# An antibody Fv against a FeoA-like domain

Our target is the ferrous iron transporter FeoA-like domain-containing protein.

Target sequence: MYSIADLKKGEKAIIKDVSANDIPMKLLEMGCLPGNEVEIIQLAPLLGPIYININGSHLAIRKETARLVIIEKLIDNE

Starting Fv, numbered sequentially along each chain: VH: EVQLQQSGAELVRAGSSVKMSCKASGYTFTSSLINWVKQRPGQGLEWIGYIYPKFGYTKYNEKFKGKTTLTVDKSSSTAYMQLRSLTSEDSAVYFCARPGLGLRPLTLAYWGQGTTLTVSS VL: DIQMTQTTSSLSASLGDRVTISCRASQDIINKLNWYQQKPDGTVSLLIYYKSSLASGVPSRFSGSGSGTDYSLTISNLEQEDIATYFCQQGHGGKATFGGGTKLEIK

Co-folded model of the target and the binder:
């Protein structure tokens, strides 16, 4: 089971589920919903934020928040 | 198989409220949004809004914000739509619908059969 | 809000014909365009999503095309069961809007 926290810069995935009860409502508002695509734009060093793009909206989220969003990687064999 | 079974036809007086249901089966209820759509007689489809059952998070078409309330009961896998202050403009068929697996939230692959609401004076 | 326009409100065609139903958005919706079929009994089903992808169980005689603001649904080899009203719907920007529908009749 993979979350947003398992993605590398430039990787894309489809959101499958939002697993935790305390997800920030801002993420839901920006389109962090099952079926939407997410892309990792940039990773800050160590425990820094993860910069993501959901539906054209760019967000910075904590790694602990990223673990709450369950994804399926878009497999790129190319 | 995914099914959305809606409650039966309603005949209600103007000025009152009505609450209709959409019972889901064949999937994990909390894993998908439930959308609601209005169709007046002889007219097209109008999106009302959706609810994400896991959190009760709702998004509404602005036209319906003062008119509608979307709720869920997770224990019975049932979504509800309440319409208040009913007028003849609310007479319509109302559908619940959900996205397909892995599809975008507003790509409605599964539809209920519709609930007919008739508002009388 | 993004308006969706289906200029043709009704269309008559013969069995075996090819018909094209048009849909225009008031702004670029970046292929986030779905097509739905509503049978005369009121049953609604998804036909095409993301401009051109066929929904599960939909016959290959249905196809979608377009880009930007202009989209089309094409039905080849019309059959009796294709008597229905066809709606386009955009899902761009987190809201949905539908076209007014195109009623297809077999003459």
């Amino acid at each position: 089971m993979y979350s947003i926290a398992d993605l590398k810069k430039g990787e894309k995935a489809i959101i499958k589920d939002v697993s935790a009860n305390d997800i920030p409502m801002k993420l839901l508002e920006m389109g962090c919903l099952p079926g939407n695509e997410v892309e990792i734009i940039q990773l800050a060093p160590l425990l820094g934020p993860i910069y993501i793009n959901i539906n054209g909206s760019h967000l910075a989220i904590r790694k602990e928040t990223a673990r709450l969003v369950i994804i399926e990687k878009l497999i790129d064999n190319e | 198989e995914v099914q959305l079974q809606q409650s039966g036809a309603e005949l209600v007086r103007a000025g009152s409220s009505v609450k209709m249901s959409c019972k889901a089966s064949g999937y994990t209820f909390t894993s998908s949004l439930i959308n609601w759509v209005k169709q007046r007689p002889g007219q097209g489809l109008e999106w009302i809004g959706y609810i994400y059952p896991k959190f009760g998070y709702t998004k509404y078409n602005e036209k319906f914000k003062g008119k509608t309330t979307l709720t869920v009961d997770k224990s019975s896998s049932t979504a509800y739509m309440q319409l208040r202050s009913l007028t003849s403009e609310d007479s319509a068929v109302y559908f619940c619908a959900r996205p397909g697996l892995g599809l975008r939230p507003l790509t409605l692959a599964y539809w209920g059969q519709g609930t007919t609401l008739t508002v009388s004076s | 809000d993004i308006q969706m326009t289906q200029t043709t409100s009704s269309l008559s065609a013969s069995l075996g014909d090819r018909v094209t139903i048009s849909c225009r958005a008031s702004q670029d919706i970046i292929n986030k365009l779905n097509w739905y079929q509503q049978k005369p009994d009121g049953t609604v089903s998804l036909l095409i999503y993301y401009k051109s992808s066929l929904a599960s169980g939909v016959p290959s005689r249905f196809s979608g095309s377009g880009s930007g603001t202009d989209y089309s649904l094409t039905i080849s080899n019309l059959e009796q069961e294709d008597i229905a009203t066809y709606f386009c719907q955009q899902g761009h920007g987190g809201k949905a809007t539908f076209g007014g529908g195109t009623k297809l009749e077999i003459k």

Every structure and outcome here is a computed view of the interface, not a laboratory measurement.

## CDR-H2 and its neighbouring loops

We begin with two mutations in CDR-H2, VH tyrosine 52 to tryptophan and VH lysine 54 to leucine. The tyrosine rests against target Leu28, Leu33 and Pro34, while the lysine forms a salt bridge with target Asp17 and a hydrogen bond to the Val18 backbone. Versus the starting design, this variant is predicted to be a far weaker binder. It has no reliable bound position, perhaps because leucine cannot make those polar bonds and tryptophan needs extra room.

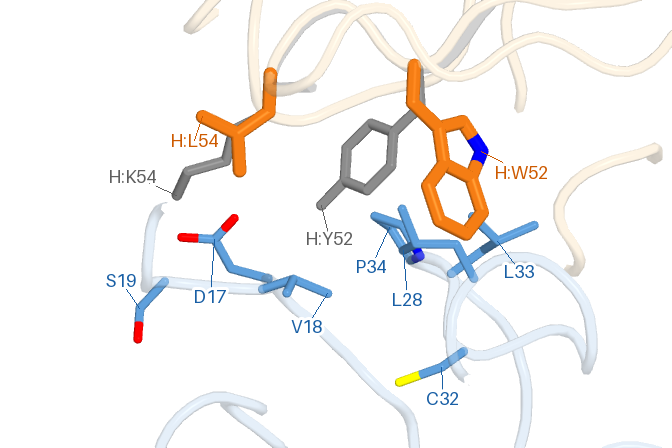
VH tyrosine 52 to tryptophan and lysine 54 to leucine, overlaid on the earlier pose, with old side chains gray, new ones orange, and target residues including Asp17 and Leu33 blue. Only one of the repeated predictions is pictured each time, with dashes for its possible hydrogen bonds; the text counts only contacts that most of the models share.

Back at the start, we try VH tyrosine 52 to arginine with VH phenylalanine 55 to isoleucine. The phenylalanine shares target Leu28 with the tyrosine and also covers Val18, Ala20, Asn21 and Ile23. If you make these mutations, predicted binding drops sharply. The docking becomes uncertain, plausibly because a largely nonpolar patch loses both rings and is offered a charge.

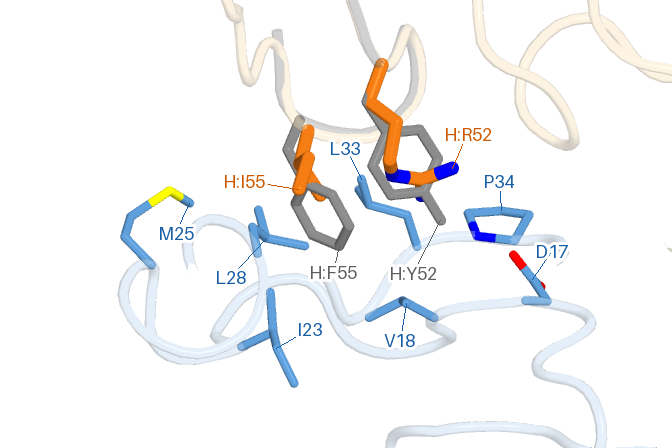
VH tyrosine 52 to arginine and phenylalanine 55 to isoleucine, overlaid on the earlier pose near target Val18, Ile23 and Leu28.

Next comes VH serine 31 to tyrosine with VH lysine 54 to phenylalanine. The serine, in CDR-H1, grazes target Lys16 and Pro34, and the lysine pairs with target Asp17. Predicted binding after these mutations: greatly reduced. No clear arrangement emerges. The missing positive charge is a likely cause, though bulk at VH position 31 may contribute.

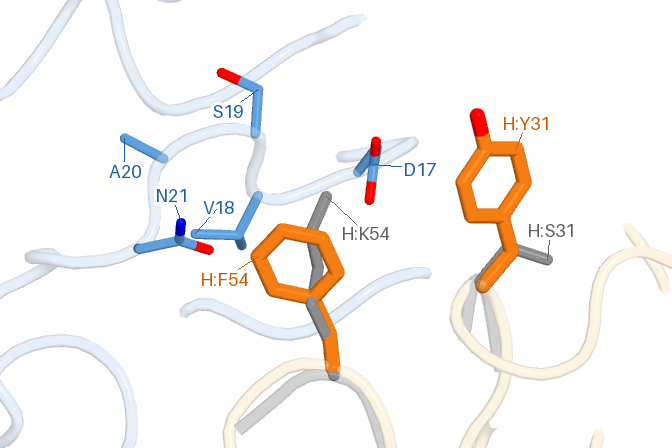
VH serine 31 to tyrosine and lysine 54 to phenylalanine, overlaid on the earlier pose near target Asp17 and Val18.

Now pair VH tyrosine 52 to arginine with VH proline 105 to asparagine. The tyrosine lies on the patch around target Leu33, and the proline, in CDR-H3, meets target Asn36. This variant is predicted to be strongly affinity-lowering. Its placement is unresolved. Losing the aromatic ring may be enough, but asparagine could also loosen CDR-H3.

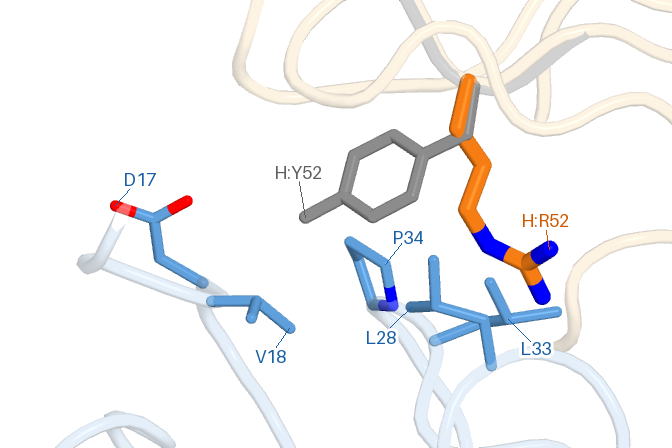
VH tyrosine 52 to arginine, overlaid on the earlier pose near target Leu28, Leu33 and Pro34.

The same contact points can take nonpolar replacements: VH tyrosine 52 to leucine and VH proline 105 to alanine. When this pair is modelled, it appears to impair binding severely. Again we have no dependable complex, which suggests that hydrophobicity alone cannot replace the shapes of these residues.

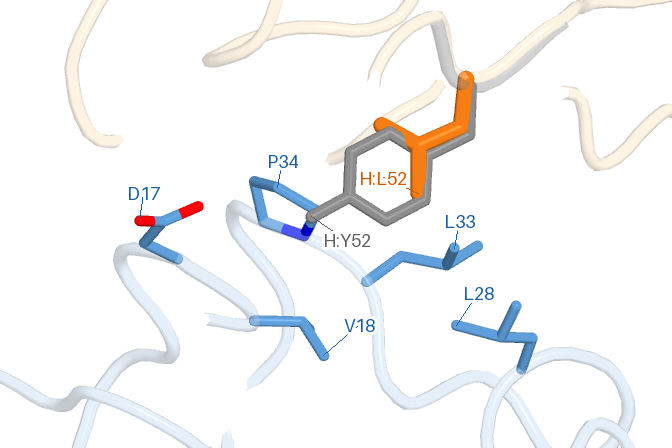
VH tyrosine 52 to leucine, overlaid on the earlier pose near target Leu28, Leu33 and Pro34.

We turn to VH tyrosine 50 to valine and VH phenylalanine 55 to tryptophan. The tyrosine touches target Leu33, and the phenylalanine sits among target Val18, Ile23 and Leu28. Expected affinity: much worsened. The new contacts are uncertain, but valine may leave a gap while tryptophan crowds its site. The starting design remains the current lead.

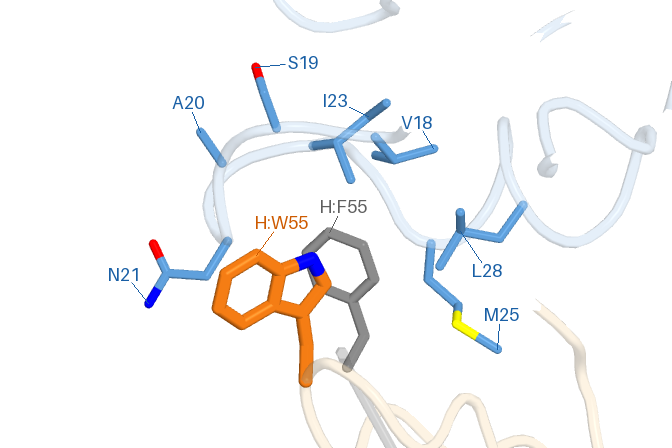
VH phenylalanine 55 to tryptophan beside target Val18, Ala20, Ile23 and Leu28.

## CDR-H3 and the target's strands and helix

Within CDR-H3, consider VH glycine 102 to leucine and VH leucine 106 to glutamine. The glycine only brushes target Ile14 and Gly35, and residue 106 has no consistent partner on the target. Against the current lead, this variant is predicted to be the stronger binder.

VH Leu102 now lies against Ile14, Lys16 and Glu72 on the target's strands. VH Gln106 makes no lasting contact, and VH Phe55 lets go of target Asn21. Lysine and glutamate have hydrocarbon stems beneath their charged tips, so leucine can suit them as well as the isoleucine. That packing probably explains the gain, although the mutations are not tested separately. We carry both forward.

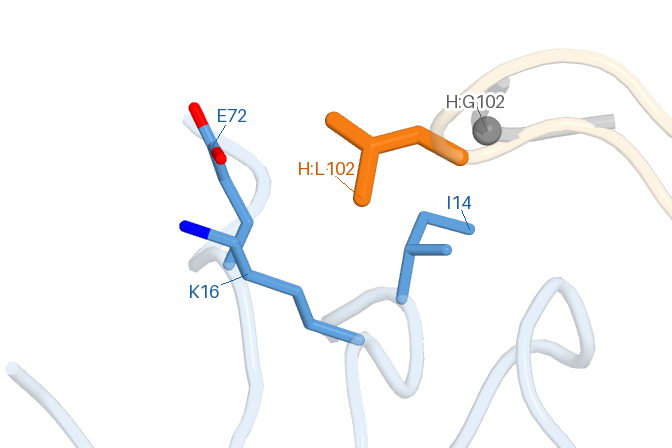
VH glycine 102 to leucine beside target Ile14, Lys16 and Glu72.

On this new lead, we try VH tyrosine 57 to lysine and VH arginine 104 to asparagine. The CDR-H2 tyrosine covers Met25, Leu28 and Glu29 on the target's helix, and the arginine hydrogen-bonds to target Asn55. If you make this pair, predicted binding goes down.

The antibody shifts. VH Lys57 reaches the backbone of target Asn21 and leans on Ile23 and Met25, while VH Asn104 only skims target Glu29 and Asn55. VH Tyr50 trades target Leu33 for Met25 and a hydrogen bond to Glu29. Target Pro34 passes from VH Tyr52 to VH Ser31, and VH Phe55 loses target Ile23. The new contacts apparently do not repay those given up.

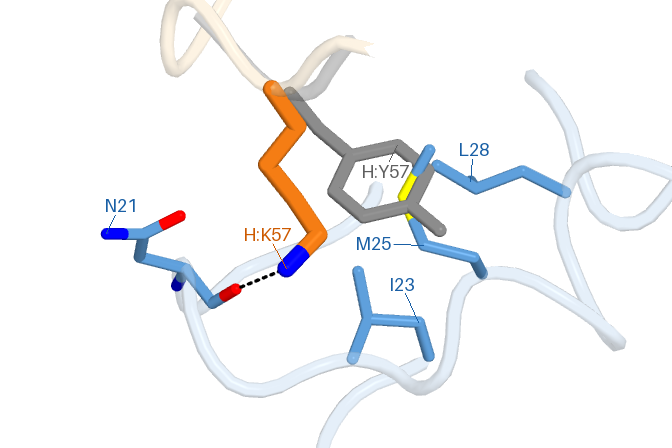
VH tyrosine 57 to lysine near target Asn21, Ile23 and Met25, with the old binder overlaid on the new pose.

Now take VH tyrosine 52 to proline and VH leucine 102 to lysine. In the current lead, the tyrosine contacts target Val18, Leu28, Leu33 and Pro34, and the leucine contacts target Ile14, Lys16 and Glu72. Computed binding afterwards: far weaker. There is no trustworthy pose to inspect. Proline removes the aromatic surface and may distort CDR-H2, and lysine could be repelled by target Lys16.

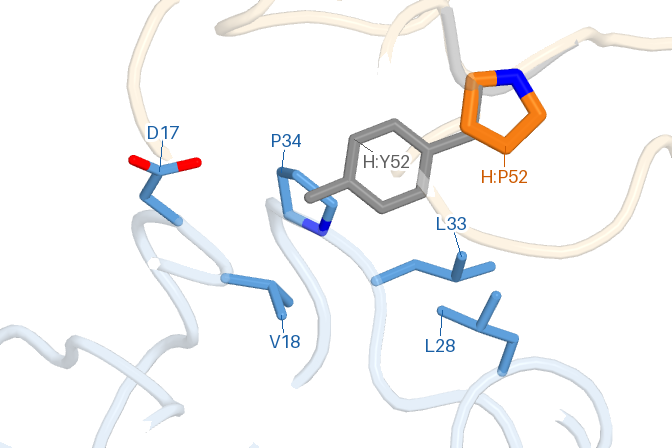
VH tyrosine 52 to proline, overlaid on the earlier pose near target Val18, Leu28 and Pro34.

Another variant combines VH tyrosine 57 to phenylalanine with VL glycine 91 to aspartate. The tyrosine rests on the target's helix, while the glycine, in CDR-L3, has no persistent target contact. This variant is predicted to be affinity-enhancing.

VH Phe57 keeps target Met25, Leu28 and Glu29 and adds Leu33, and VH Ser31 and Tyr52 gain hydrogen bonds to target Asp17. Without its hydroxyl, the ring may settle better on this mostly nonpolar surface. VL Asp91 finds no regular partner on the target, though an indirect contribution is possible. Both mutations join the current lead.

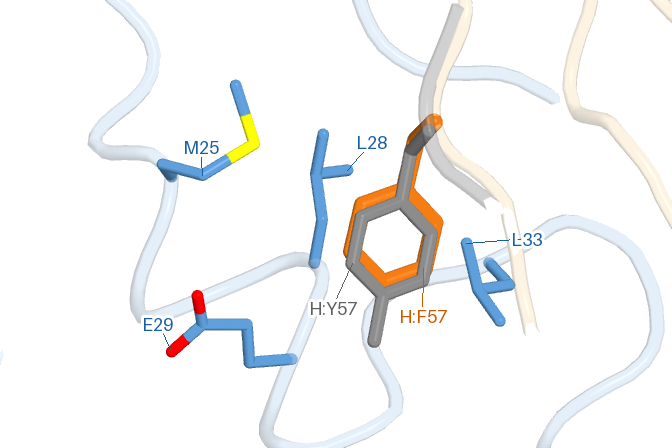
VH tyrosine 57 to phenylalanine beside target Met25, Leu28, Glu29 and Leu33.

## Charged side chains and the CDR3 loops

Here we have VH lysine 54 to arginine and VH arginine 104 to asparagine. The lysine still holds target Asp17 and the Val18 backbone, while the arginine now just grazes target Gly35, Asn36 and Asn55. As modelled, the pair appears to weaken binding greatly, and the complex is poorly defined. Charge alone may not suffice at VH position 54, since arginine's broad tip bonds with a different geometry, but the other mutation could also be responsible.

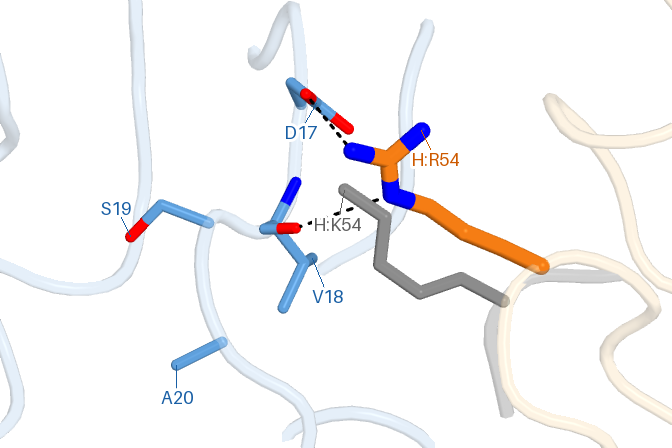
VH lysine 54 to arginine beside target Asp17 and Val18.

Over in CDR-L3, we make VL glycine 94 to isoleucine and VL lysine 95 to proline. Neither original residue touches the target consistently. Expected affinity: about the same. The replacements do not engage it either, which probably explains the tolerance. We keep the current lead without them.

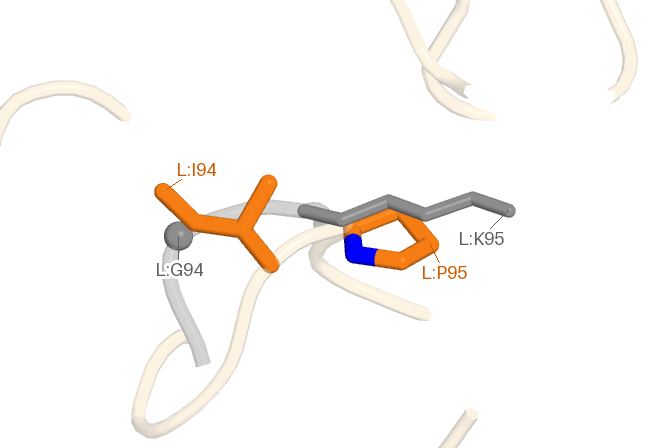
VL glycine 94 to isoleucine and lysine 95 to proline, with no target residue near enough to draw.

Back in CDR-H3, the mutations are VH leucine 103 to arginine and VH proline 105 to isoleucine. The leucine lightly touches target Pro34 and Gly35, and the proline sits against target Gly35 and Asn36. Compared with the current lead, this variant is predicted to be a much weaker binder. It cannot be placed reliably. Added charge and the loss of proline's backbone constraint may reshape the loop.

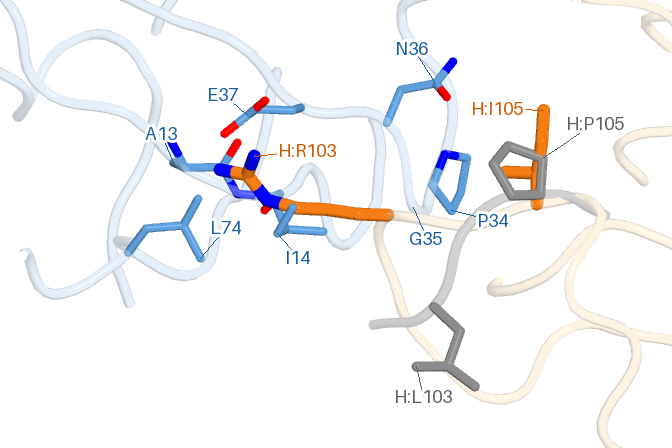
VH leucine 103 to arginine and proline 105 to isoleucine, overlaid on the earlier pose near target Pro34, Gly35 and Asn36.

Now consider VH leucine 102 to aspartate and VH leucine 103 to asparagine. The former covers target Ile14, Lys16 and Glu72, and the latter skims target Pro34 and Gly35. If you make both mutations, computed binding falls.

VH Asp102 forms a salt bridge with target Lys16 but sits close to the negative Glu72, and VH Asn103 stays marginal. VH Leu33 gains contact with target Pro34, and the VH Leu101 backbone hydrogen-bonds to target Lys16. However, VH Ser31 and Tyr52 lose their bonds to target Asp17. A new salt bridge, it seems, can be outweighed by nearby repulsion and lost contacts.

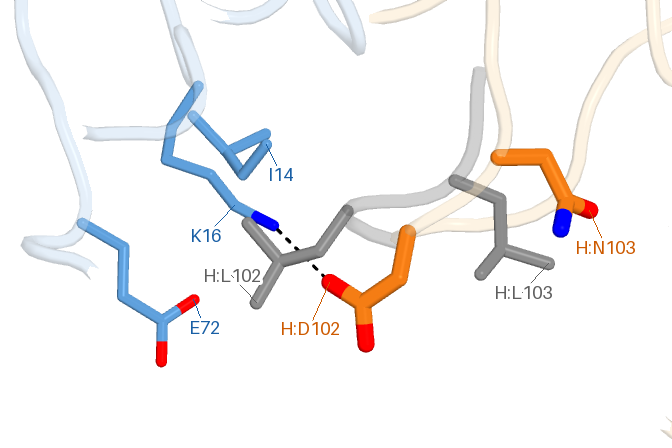
VH leucine 102 to aspartate and leucine 103 to asparagine, with target Ile14, Lys16 and Glu72.

Next are VH leucine 102 to glycine and VH proline 105 to leucine, at the contacts with the target's strands and with its Gly35 and Asn36. Predicted binding after this change: reduced.

VH Leu105 keeps the proline's partners and adds a hydrogen bond between its backbone and that of target Gly35, and VH Arg104 gains a salt bridge with target Glu37. But VH Gly102 scarcely reaches target Ile14 and Glu72, and VH Ser31 loses its bond to target Asp17. This supports, without proving, the value of packing at VH position 102.

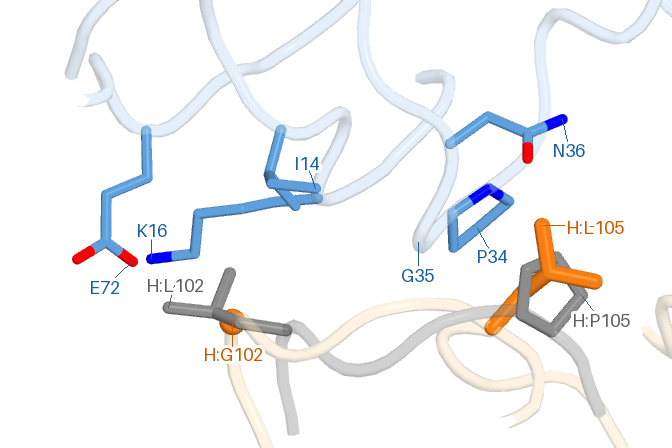
VH leucine 102 to glycine and proline 105 to leucine, with target Ile14, Gly35, Asn36 and Glu72.

## CDR-H1 and the CDR-H2 rings

We come to VH serine 31 to arginine with VH arginine 104 to isoleucine. The serine hydrogen-bonds to target Asp17, and the arginine brushes target Gly35, Asn36 and Asn55. This variant is predicted to lower affinity substantially, leaving no convincing bound structure. Arginine complements aspartate in charge but may be too long for the serine's place. VH Arg104 may also matter more than its light contacts can explain.

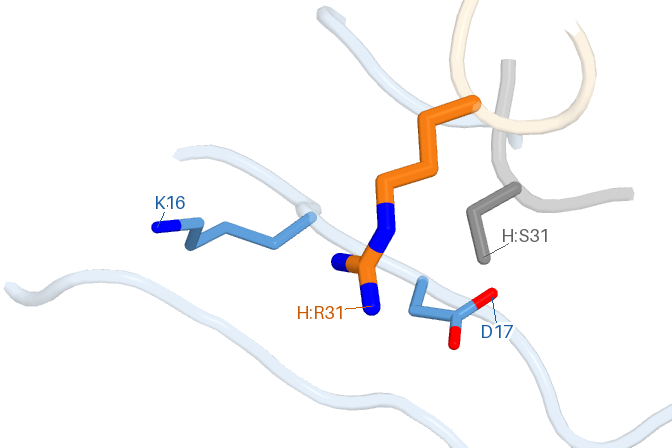
VH serine 31 to arginine beside target Lys16 and Asp17.

Staying in CDR-H1, take VH threonine 30 to aspartate and VH leucine 33 to glutamine. In the current lead, these make only glancing contact with target Asp17 and Pro34, respectively. The modelled variant appears to bind far less well. With its position uncertain, contacts cannot tell us why. Aspartate might repel target Asp17, and glutamine brings polarity to a nonpolar edge.

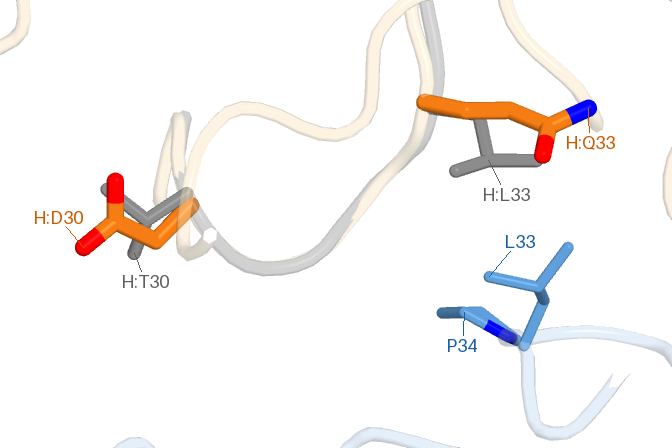
VH threonine 30 to aspartate and leucine 33 to glutamine, overlaid on the earlier pose with target Leu33 and Pro34.

In CDR-H2, we make VH tyrosine 52 to valine and VH phenylalanine 57 to tryptophan. The tyrosine covers its hydrophobic patch and hydrogen-bonds to target Asp17 and the Val18 backbone, while the phenylalanine spans the target's helix and Leu33. Expected affinity: much lower. No settled pose emerges. Valine lacks tyrosine's reach and hydroxyl, a likely cost, and tryptophan may be too large.

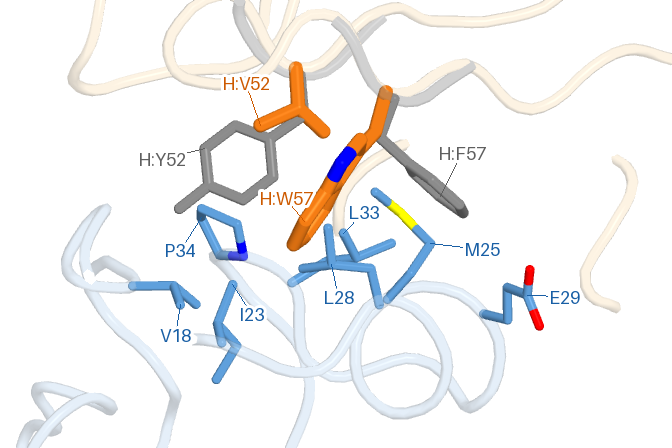
VH tyrosine 52 to valine and phenylalanine 57 to tryptophan, overlaid on the earlier pose near target Val18, Met25, Leu28 and Leu33.

## The whole interface

The best design carries VH tyrosine 57 to phenylalanine, VH glycine 102 to leucine, VH leucine 106 to glutamine and VL glycine 91 to aspartate. It is predicted to bind far better than the start, and its interface is modelled with confidence.

Final sequence: VH: EVQLQQSGAELVRAGSSVKMSCKASGYTFTSSLINWVKQRPGQGLEWIGYIYPKFGFTKYNEKFKGKTTLTVDKSSSTAYMQLRSLTSEDSAVYFCARPGLLLRPQTLAYWGQGTTLTVSS VL: DIQMTQTTSSLSASLGDRVTISCRASQDIINKLNWYQQKPDGTVSLLIYYKSSLASGVPSRFSGSGSGTDYSLTISNLEQEDIATYFCQQDHGGKATFGGGTKLEIK

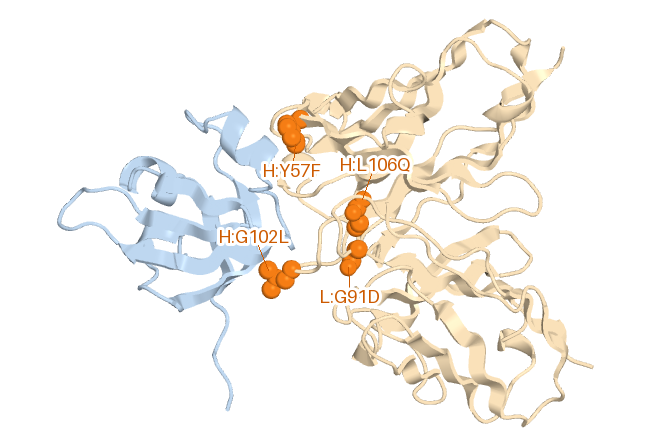
The final complex, with the target pale blue, the binder pale orange and side chains that differ from the start as orange spheres.

So what does this target want? Every mutation comes with a partner, so the preference at any single position is an inference. The predictions favor an interface carried by VH, with Tyr50, Tyr52, Phe55 and Phe57 laying aromatic rings over the surface around target Leu28 and Leu33. Beside that patch, they favor a salt bridge from VH Lys54 to target Asp17, supported by hydrogen bonds from VH Ser31 and Tyr52. In CDR-H3, they favor a nonpolar leucine at position 102 against the target's strands, and proline at 105 against target Gly35 and Asn36.

The predictions argue most consistently against replacing VH Tyr52 or Lys54, even with related side chains. They also disfavor variants that swap the CDR-H2 rings for tryptophan or nonaromatic residues, put a charge at VH position 102, or give up VH Arg104 or Pro105.